The binder covers a mixed surface on its target, a DUF6515 family protein from Flavobacteriaceae: a patch of hydrophobic side chains, a rim of charged residues and a neighbouring basic helix. All structures here are computed, and each outcome reflects a predicted assessment of the interface, not a measured affinity.

Target sequence: MKNLRIIYLFLFLVMFLTPTSTTEAQDSNSTTTVITKRKNRRIKRRKTRRKVRRTVRRVNRRNTRFNNLNTLPVGTRAVLFRNVNYYPVRGAYYISRNGIYVRRVPPVGFRVAAISGRPYRFSFRNRAYIYSSGLFYKEVDDSYELIEAPVGAIVPELPEETEEVLLQNITAYELYDILYEKTDEGYEVLGKLEDFE

Starting binder, a 78-residue minibinder: MVREMLRRFLEETAEEEDGEEYFAALLRLIEEARRRIEEEGGTEEDYVLLHQIRVIARIYGAEYMDVIAEHLRRLLER

A model of the two together, with the target as the first chain:
């Protein structure tokens, strides 16, 4: 859509093309002291405004974000990986701690025979991916391998445990230390939370 | 490709003190990188770096040029 691309670029350019005054031209006028003083005051104001704000702020922090499980669904089988038993439950993973099951994302490279949540298959940059409940996989032989979220990929939905966060000029959504931005097409992976703190 | 363009940008803007001039140069980097990837193709690193640079530019405006520069330097150190 040619007109849509032009409108998008125009709106983006308007945001970044606010005219900067060029009346600060250096000339050979004998009033150089006045021009220099005004130029120095403008530079000073810009330096003073260059404040640092890097804090990610959560909008609606919950007292308990992930519920523990006292019991597993019937038929749940552990998947052993690097000496840890992971229990897949409805697209998430749990480990046993003190007689209860707590939410735990396995490390990258973890493999399962079946994804326990609703899968969404998609292609991105000529690679096939599977998304389920905030986690990303690639198919390897007859198994699914957990991978890092592909930066720029768009997913149709996020689990309810997703938290809204404010990143200076944008609203984002965080789950499992991955940031997303809502778009007309769904939720776009921005990257890891630590990359923007 | 994008990594080298970013390195050159940071060198060329190291003494820049005007946030609007700095930010205008950043937008030119983004557009030039996008154009070169589109015309010449890009590696996975090129796509990821450009995406991260774009996101940093959207999060922070011209008045945060020191924050932007810090984040961009961190991208080069990986």
């Amino acid at each position: 859509m040619k007109n849509l691309r032009i409108i998008y670029l125009f709106l983006f350019l308007v945001m970044f093309l606010t005219p900067t005054s060029t009346t600060e031209a250096q000339d050979s006028n004998s009033t150089t002291t006045v021009i220099t003083k005004r130029k120095n005051r403008r530079i000073k104001r810009r330096k003073t405004r260059r404040k640092v704000r890097r804090t990610v702020r959560r909008v609606n922090r919950r007292n308990t974000r992930f519920n523990n499980l006292n019991t597993l669904p019937v038929g749940t089988r552990a998947v052993l990986f690097r000496n840890v038993n992971y229990y897949p439950v409805r697209g998430a993973y749990y480990i046993s701690r003190n007689g209860i099951y707590v939410r735990r994302v396995p490390p990258v490279g973890f493999r399962v025979a079946a994804i326990s949540g609703r899968p969404y298959r998609f292609s991105f940059r000529n690679r096939a991916y599977i998304y389920s409940s905030g986690l990303f996989y690639k198919e390897v032989d007859d198994s699914y391998e957990l991978i890092e979220a592909p930066v720029g990929a768009i997913v149709p939905e996020l689990p309810e445990e997703t938290e809204e966060v404010l990143l200076q000029n944008i609203t984002a959504y965080e789950l499992y230390d991955i940031l997303y931005e809502k778009t007309d097409e769904g939720y776009e992976v921005l990257g890891k939370l630590e990359d923007f703190e | 490709m994008v990594r080298e363009m970013l390195r050159r940008f940071l060198e060329e803007t190291a003494e820049e003190e005007d946030g609007e001039e700095y930010f205008a140069a950043l937008l030119r980097l983004i557009e030039e990188a996008r154009r070169r990837i589109e015309e010449e193709g890009g590696t996975e690193e090129d796509y990821v770096l450009l995406h991260q640079i774009r996101v940093i530019a959207r999060i922070y405006g011209a008045e945060y040029m020191d924050v932007i520069a810090e984040h961009l330097r961190r991208l080069l150190e990986r």

At the start, the binder's helix 3 lays H51, V55, I56 and I59 across target V151, L167, I170, L190 and F196. Its helix 4 reaches target V52 and R54, as well as the chain's end. Each trial mutates the running best, initially this design, and is compared with it.

## Trial 1

Problem: What do the loop mutations G61L and Y64F do?

Solution: Predicted affinity is much lower. Binder G61 originally grazes target N169, while binder Y64 rests against target K51 and Q168 and hydrogen bonds to Q168. The variant cannot be placed reliably. Losing glycine's flexibility or tyrosine's hydroxyl could matter, but their effects are not separated.

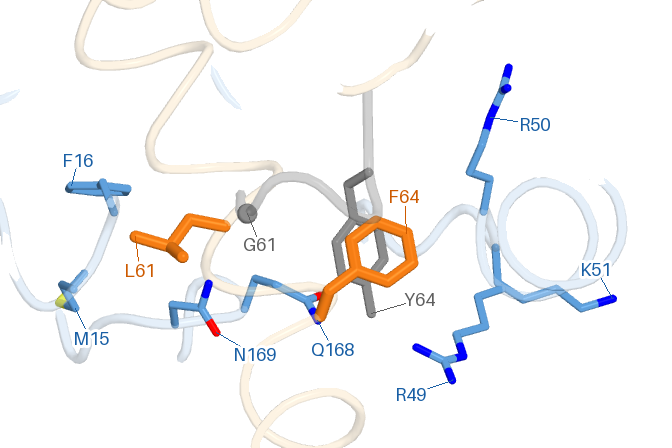
G61L and Y64F, laid onto the earlier pose near target K51, Q168 and N169, with old side chains gray, new ones orange and target residues blue. Throughout, dashed lines are the polar contacts of just the one model drawn; the text counts only contacts that most of the models share.

## Trial 2

Problem: How does R74Y in helix 4 fare?

Solution: Computed binding goes down. Arginine skims target E194 and E197, whereas tyrosine skims E194 and D195, so a positive charge may suit this acidic edge better. The binder also shifts. Its Q52 gains a hydrogen bond to target D195, but its I59 loses a backbone bond to target N169, and its R78 approaches the like-charged target K192.

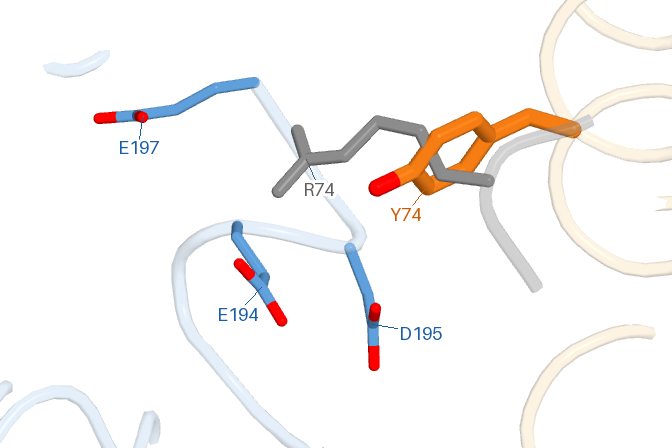
R74Y beside target E194, D195 and E197.

## Trial 3

Problem: What follows from Y47E in helix 3 with Y60I in the loop?

Solution: The pair is predicted to be damaging. Beforehand, binder Y47 lies against target R125 and binder Y60 against target Q168. With both rings replaced, the binding arrangement is uncertain, and neither mutation can be singled out.

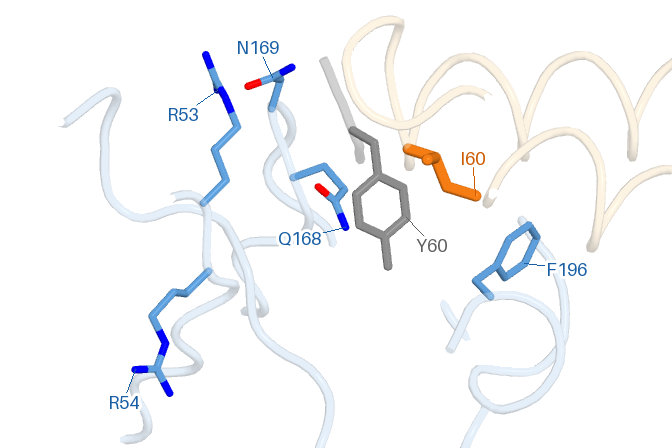
Y60I near target R54, Q168, N169 and F196.

## Trial 4

Problem: What happens when Y47L accompanies R74Y?

Solution: Predicted affinity is lower. The mutations remove the ring against target R125 and the positive charge near target E194 and E197, and no dependable pose emerges. R74Y is already unfavorable alone, so this says little about leucine.

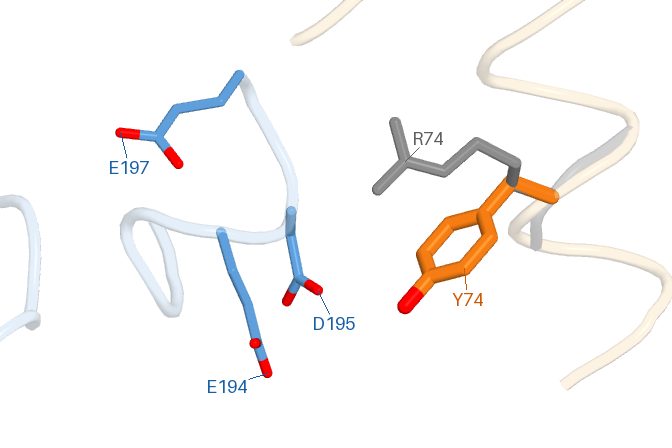
R74Y, laid onto the earlier pose near target E194, D195 and E197.

## Trial 5

Problem: What do A14R in a loop and V67I in helix 4 do?

Solution: Computed binding goes up, and both mutations join the running best. Binder position 14 has no lasting target contact with either residue. Binder V67 touches target V52 and R54, whereas I67 sits against target R49 in a shifted pose.

Binder Y60 moves from target Q168 to V52, binder Y64 leaves target K51 and Q168 for R45, and binder E63 forms a salt bridge with target K44. The larger isoleucine may favor this new seating along the basic helix, although it is not tested alone.

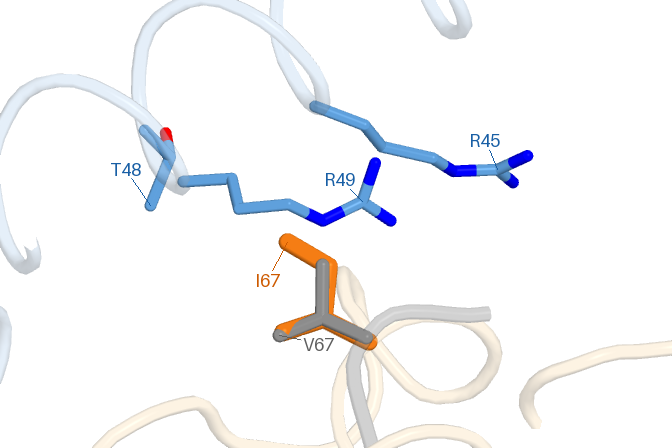
V67I near target R45, T48 and R49, with the old binder laid onto the new pose.

## Trial 6

Problem: How do V55M, R58N, Y60Q and R74Y fare together?

Solution: They are predicted to be severely damaging. In the running best, binder V55 nestles against target L190 and F196, and binder R58 pairs with target E181. Binder Y60 touches target V52, and binder R74 hydrogen bonds to the backbone of target E197. All four side chains change at once and the variant's placement is unresolved, leaving their individual costs unknown.

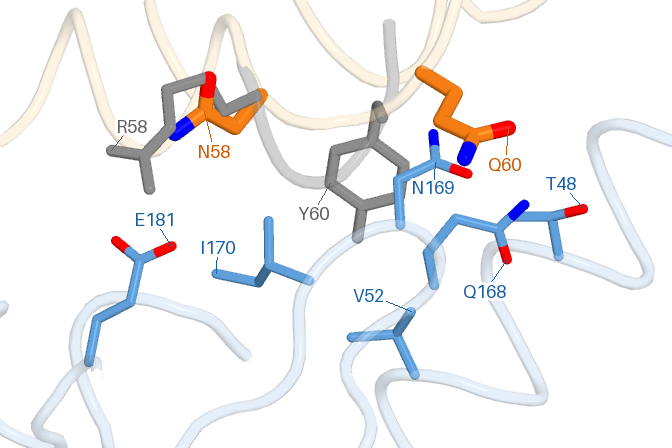
Y60Q and R58N, laid onto the earlier pose near target V52, Q168, I170 and E181.

## Trial 7

Problem: What comes of E20H, E31Y, Y60R and E70R?

Solution: Computed binding goes down sharply. Binder E20 and E31, in helix 2, have little target contact, but binder Y60 touches target V52 and binder E70 forms a salt bridge with target R49. The model finds no convincing pose for the variant. Two new arginines near a basic helix could be repelled, though this remains an inference.

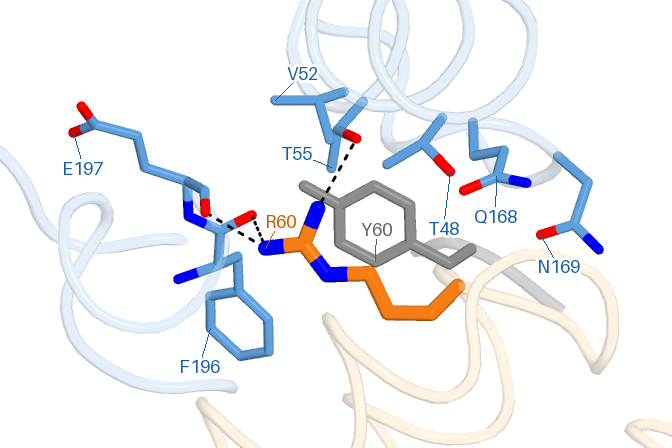
Y60R near target T48, V52, Q168 and F196.

## Trial 8

Problem: What does D66E do in helix 4?

Solution: Predicted affinity is much lower. Aspartate forms salt bridges with target R45 and R49, while glutamate only brushes them. The pose moves, and binder Y64 loses its packing against target R45. Since the charge is unchanged, the longer side chain may fit poorly here.

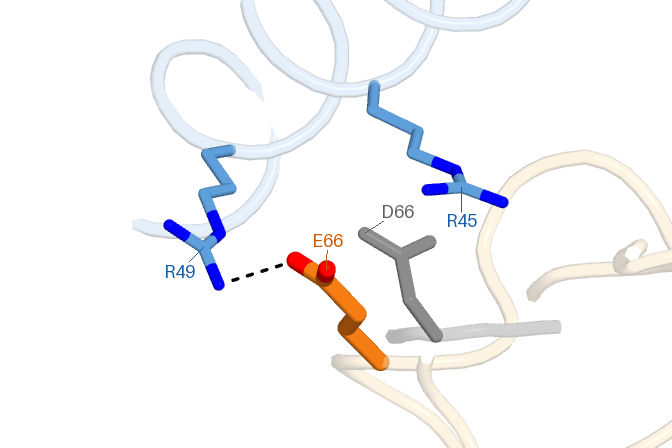
D66E beside target R45 and R49.

## Trial 9

Problem: How does Y47E fare with Y64Q?

Solution: Computed binding goes down. Binder E47 keeps tyrosine's packing against target R125 and adds a salt bridge. Binder Q64 retains the hydrogen bond to target T48 and adds one to Q168, but gives up the ring's packing on R45 and T48.

As the pose shifts, binder E44 switches from target R125 to R127, and binder Y60 loses its backbone hydrogen bond to target N169. These mixed changes do not clearly explain the decline.

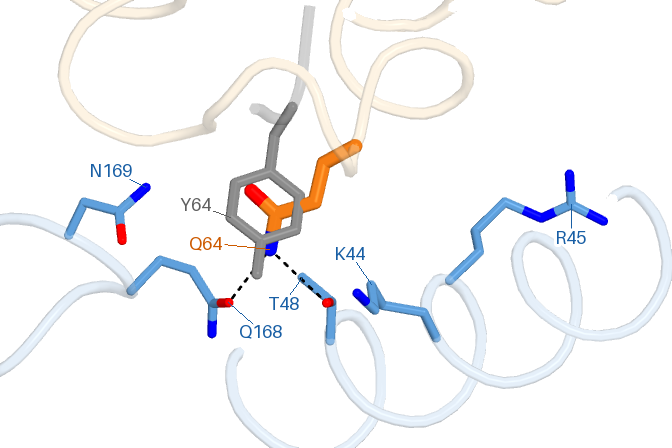
Y64Q near target R45, T48 and Q168.

## Trial 10

Problem: What is the effect of D66T?

Solution: It is predicted to be tolerated, with little change, and is not carried forward. Threonine loses aspartate's salt bridges to target R45 and R49 and only grazes R45. Meanwhile, binder H71 and R78 gain packing against target E197 and D195, respectively. The bridges thus appear dispensable, suggesting that D66E suffers from its length or the accompanying shift.

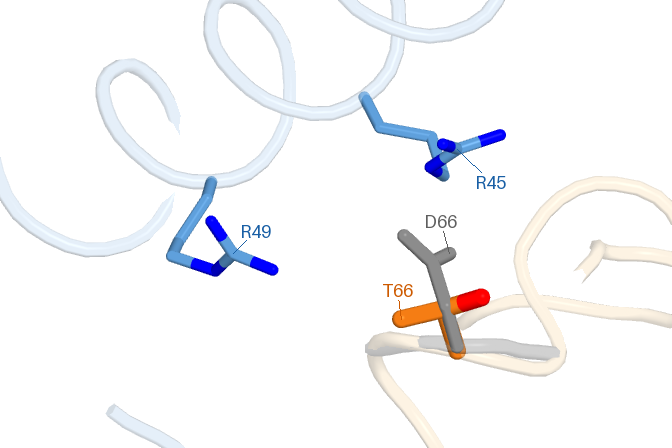
D66T beside target R45 and R49.

## Trial 11

Problem: What does E70D do in helix 4?

Solution: Predicted affinity is about the same, and the running best keeps E70. Both acids form a salt bridge with target R49, whose long, flexible side chain can probably accommodate either length.

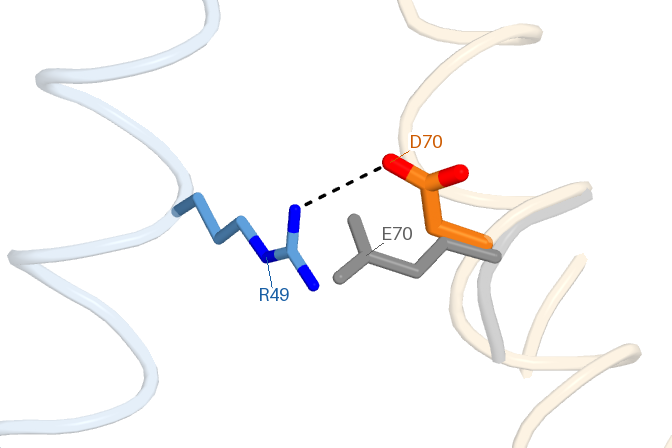
E70D beside target R49.

## Trial 12

Problem: What follows from A24S in helix 2 with Y47S?

Solution: Computed binding goes down steeply. Binder position 24 stays clear of the target, and S47 still touches target R125, as tyrosine does. However, the binder shifts: despite some new contacts elsewhere, its V48 and I56 lose their packing against target V151 and F196, respectively. That hydrophobic loss may explain the result, but either mutation could cause it.

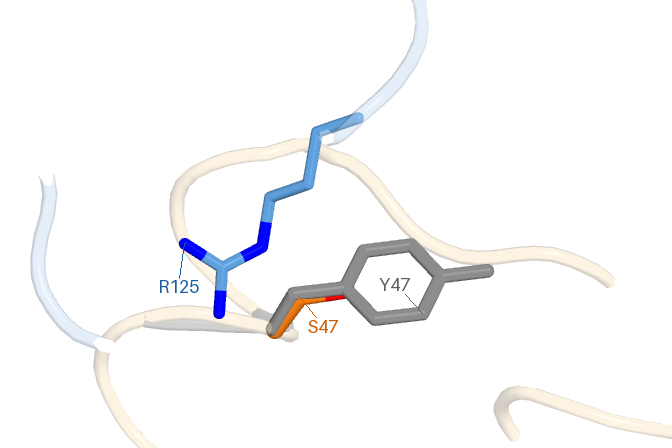
Y47S beside target R125, with the old binder laid onto the new pose.

## Trial 13

Problem: How does Q52Y in helix 3 fare?

Solution: It is predicted to be advantageous and enters the running best. Glutamine scarcely reaches target D195. Tyrosine packs against target V151, D195 and F196 and hydrogen bonds to D195. A ring with a polar tip seems well suited to this boundary between hydrophobic and acidic surface.

The pose adjusts, giving binder H51 a hydrogen bond to the backbone of target L190. The gain comes even though binder E63 loses its salt bridge to target K44 and binder Y64 its hydrogen bond to target T48.

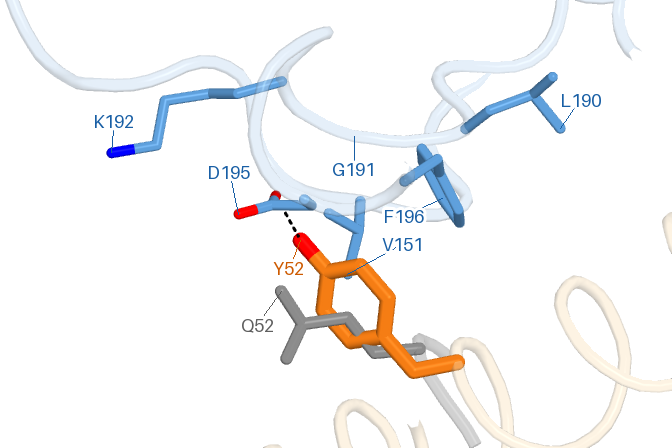
Q52Y among target V151, L190, D195 and F196.

## Trial 14

Problem: What do Y22F, Y47E, A57Y and Y64N do together?

Solution: Predicted affinity is higher, and all four are carried forward. Binder positions 22 and 57, in helices 2 and 3, make no persistent target contact before or after. Binder E47 adds a salt bridge to the existing packing on target R125, while binder E44 switches to target R127.

Binder Y64 touches target T48 and Q168; the smaller N64 touches and hydrogen bonds to T48, and binder I59 and Y60 now pack against target Q168. Charge pairing and a better-seated loop may both help. Y47E also appears in two unfavorable combinations, so it cannot take the credit by itself.

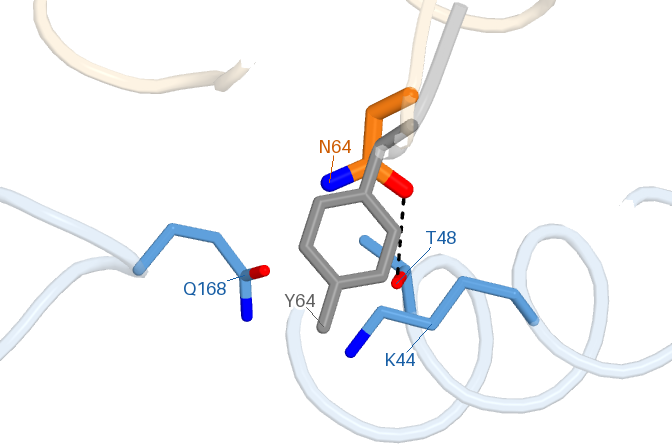
Y64N near target K44, T48 and Q168.

## Trial 15

Problem: What is the effect of H51Y in helix 3?

Solution: The mutation is predicted to be strongly damaging. Histidine rests on target V151 and L190 and hydrogen bonds to the backbones of V189 and L190. Tyrosine adds contact with target G152 and E188, including a hydrogen bond to E188, but loses the L190 backbone bond. Binder E47 also stops packing against target R125. Histidine's compact ring probably matches this backbone better.

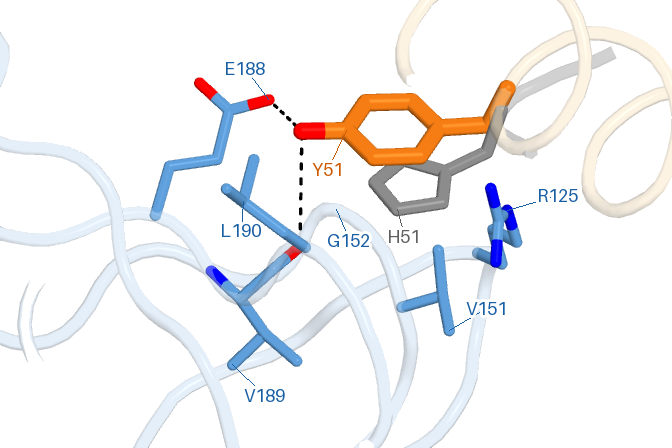
H51Y near target V151, E188, V189 and L190.

## What the predictions favor

The overall best design comes from trial 14, and its predicted affinity is much higher than the start's. It carries A14R, Y22F, Y47E, Q52Y, A57Y, Y64N and V67I.

Final binder: MVREMLRRFLEETREEEDGEEFFAALLRLIEEARRRIEEEGGTEEDEVLLHYIRVIYRIYGAENMDIIAEHLRRLLER

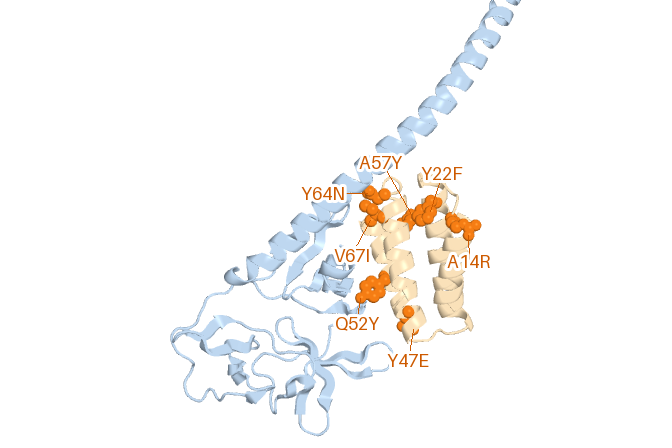
The final complex, with the target pale blue, the binder pale orange and side chains that differ from the start as orange spheres.

The predictions favor a hydrophobic face on the binder's helix 3, with V48, V55, I56 and I59 covering target V151, L167, I170, L190 and F196. Single mutations give the clearest guidance: histidine at binder position 51 to meet the target backbone, and tyrosine at 52 to span target V151, F196 and D195.

Around this centre, the best model pairs opposite charges: binder E44 and E47 with target R127 and R125, binder R58 with target E181, and binder D66 and E70 with the basic helix. Binder Y60, N64 and I67 also sit along that helix, although their contributions are not isolated. Binder position 66 accepts aspartate or threonine, and 70 accepts either acid.

The predictions argue against tyrosine at binder position 51, glutamate at 66, and tyrosine in place of R74 beside the target's acidic end. Replacing binder Y60 also calls for caution, since every combination that does so fares worse.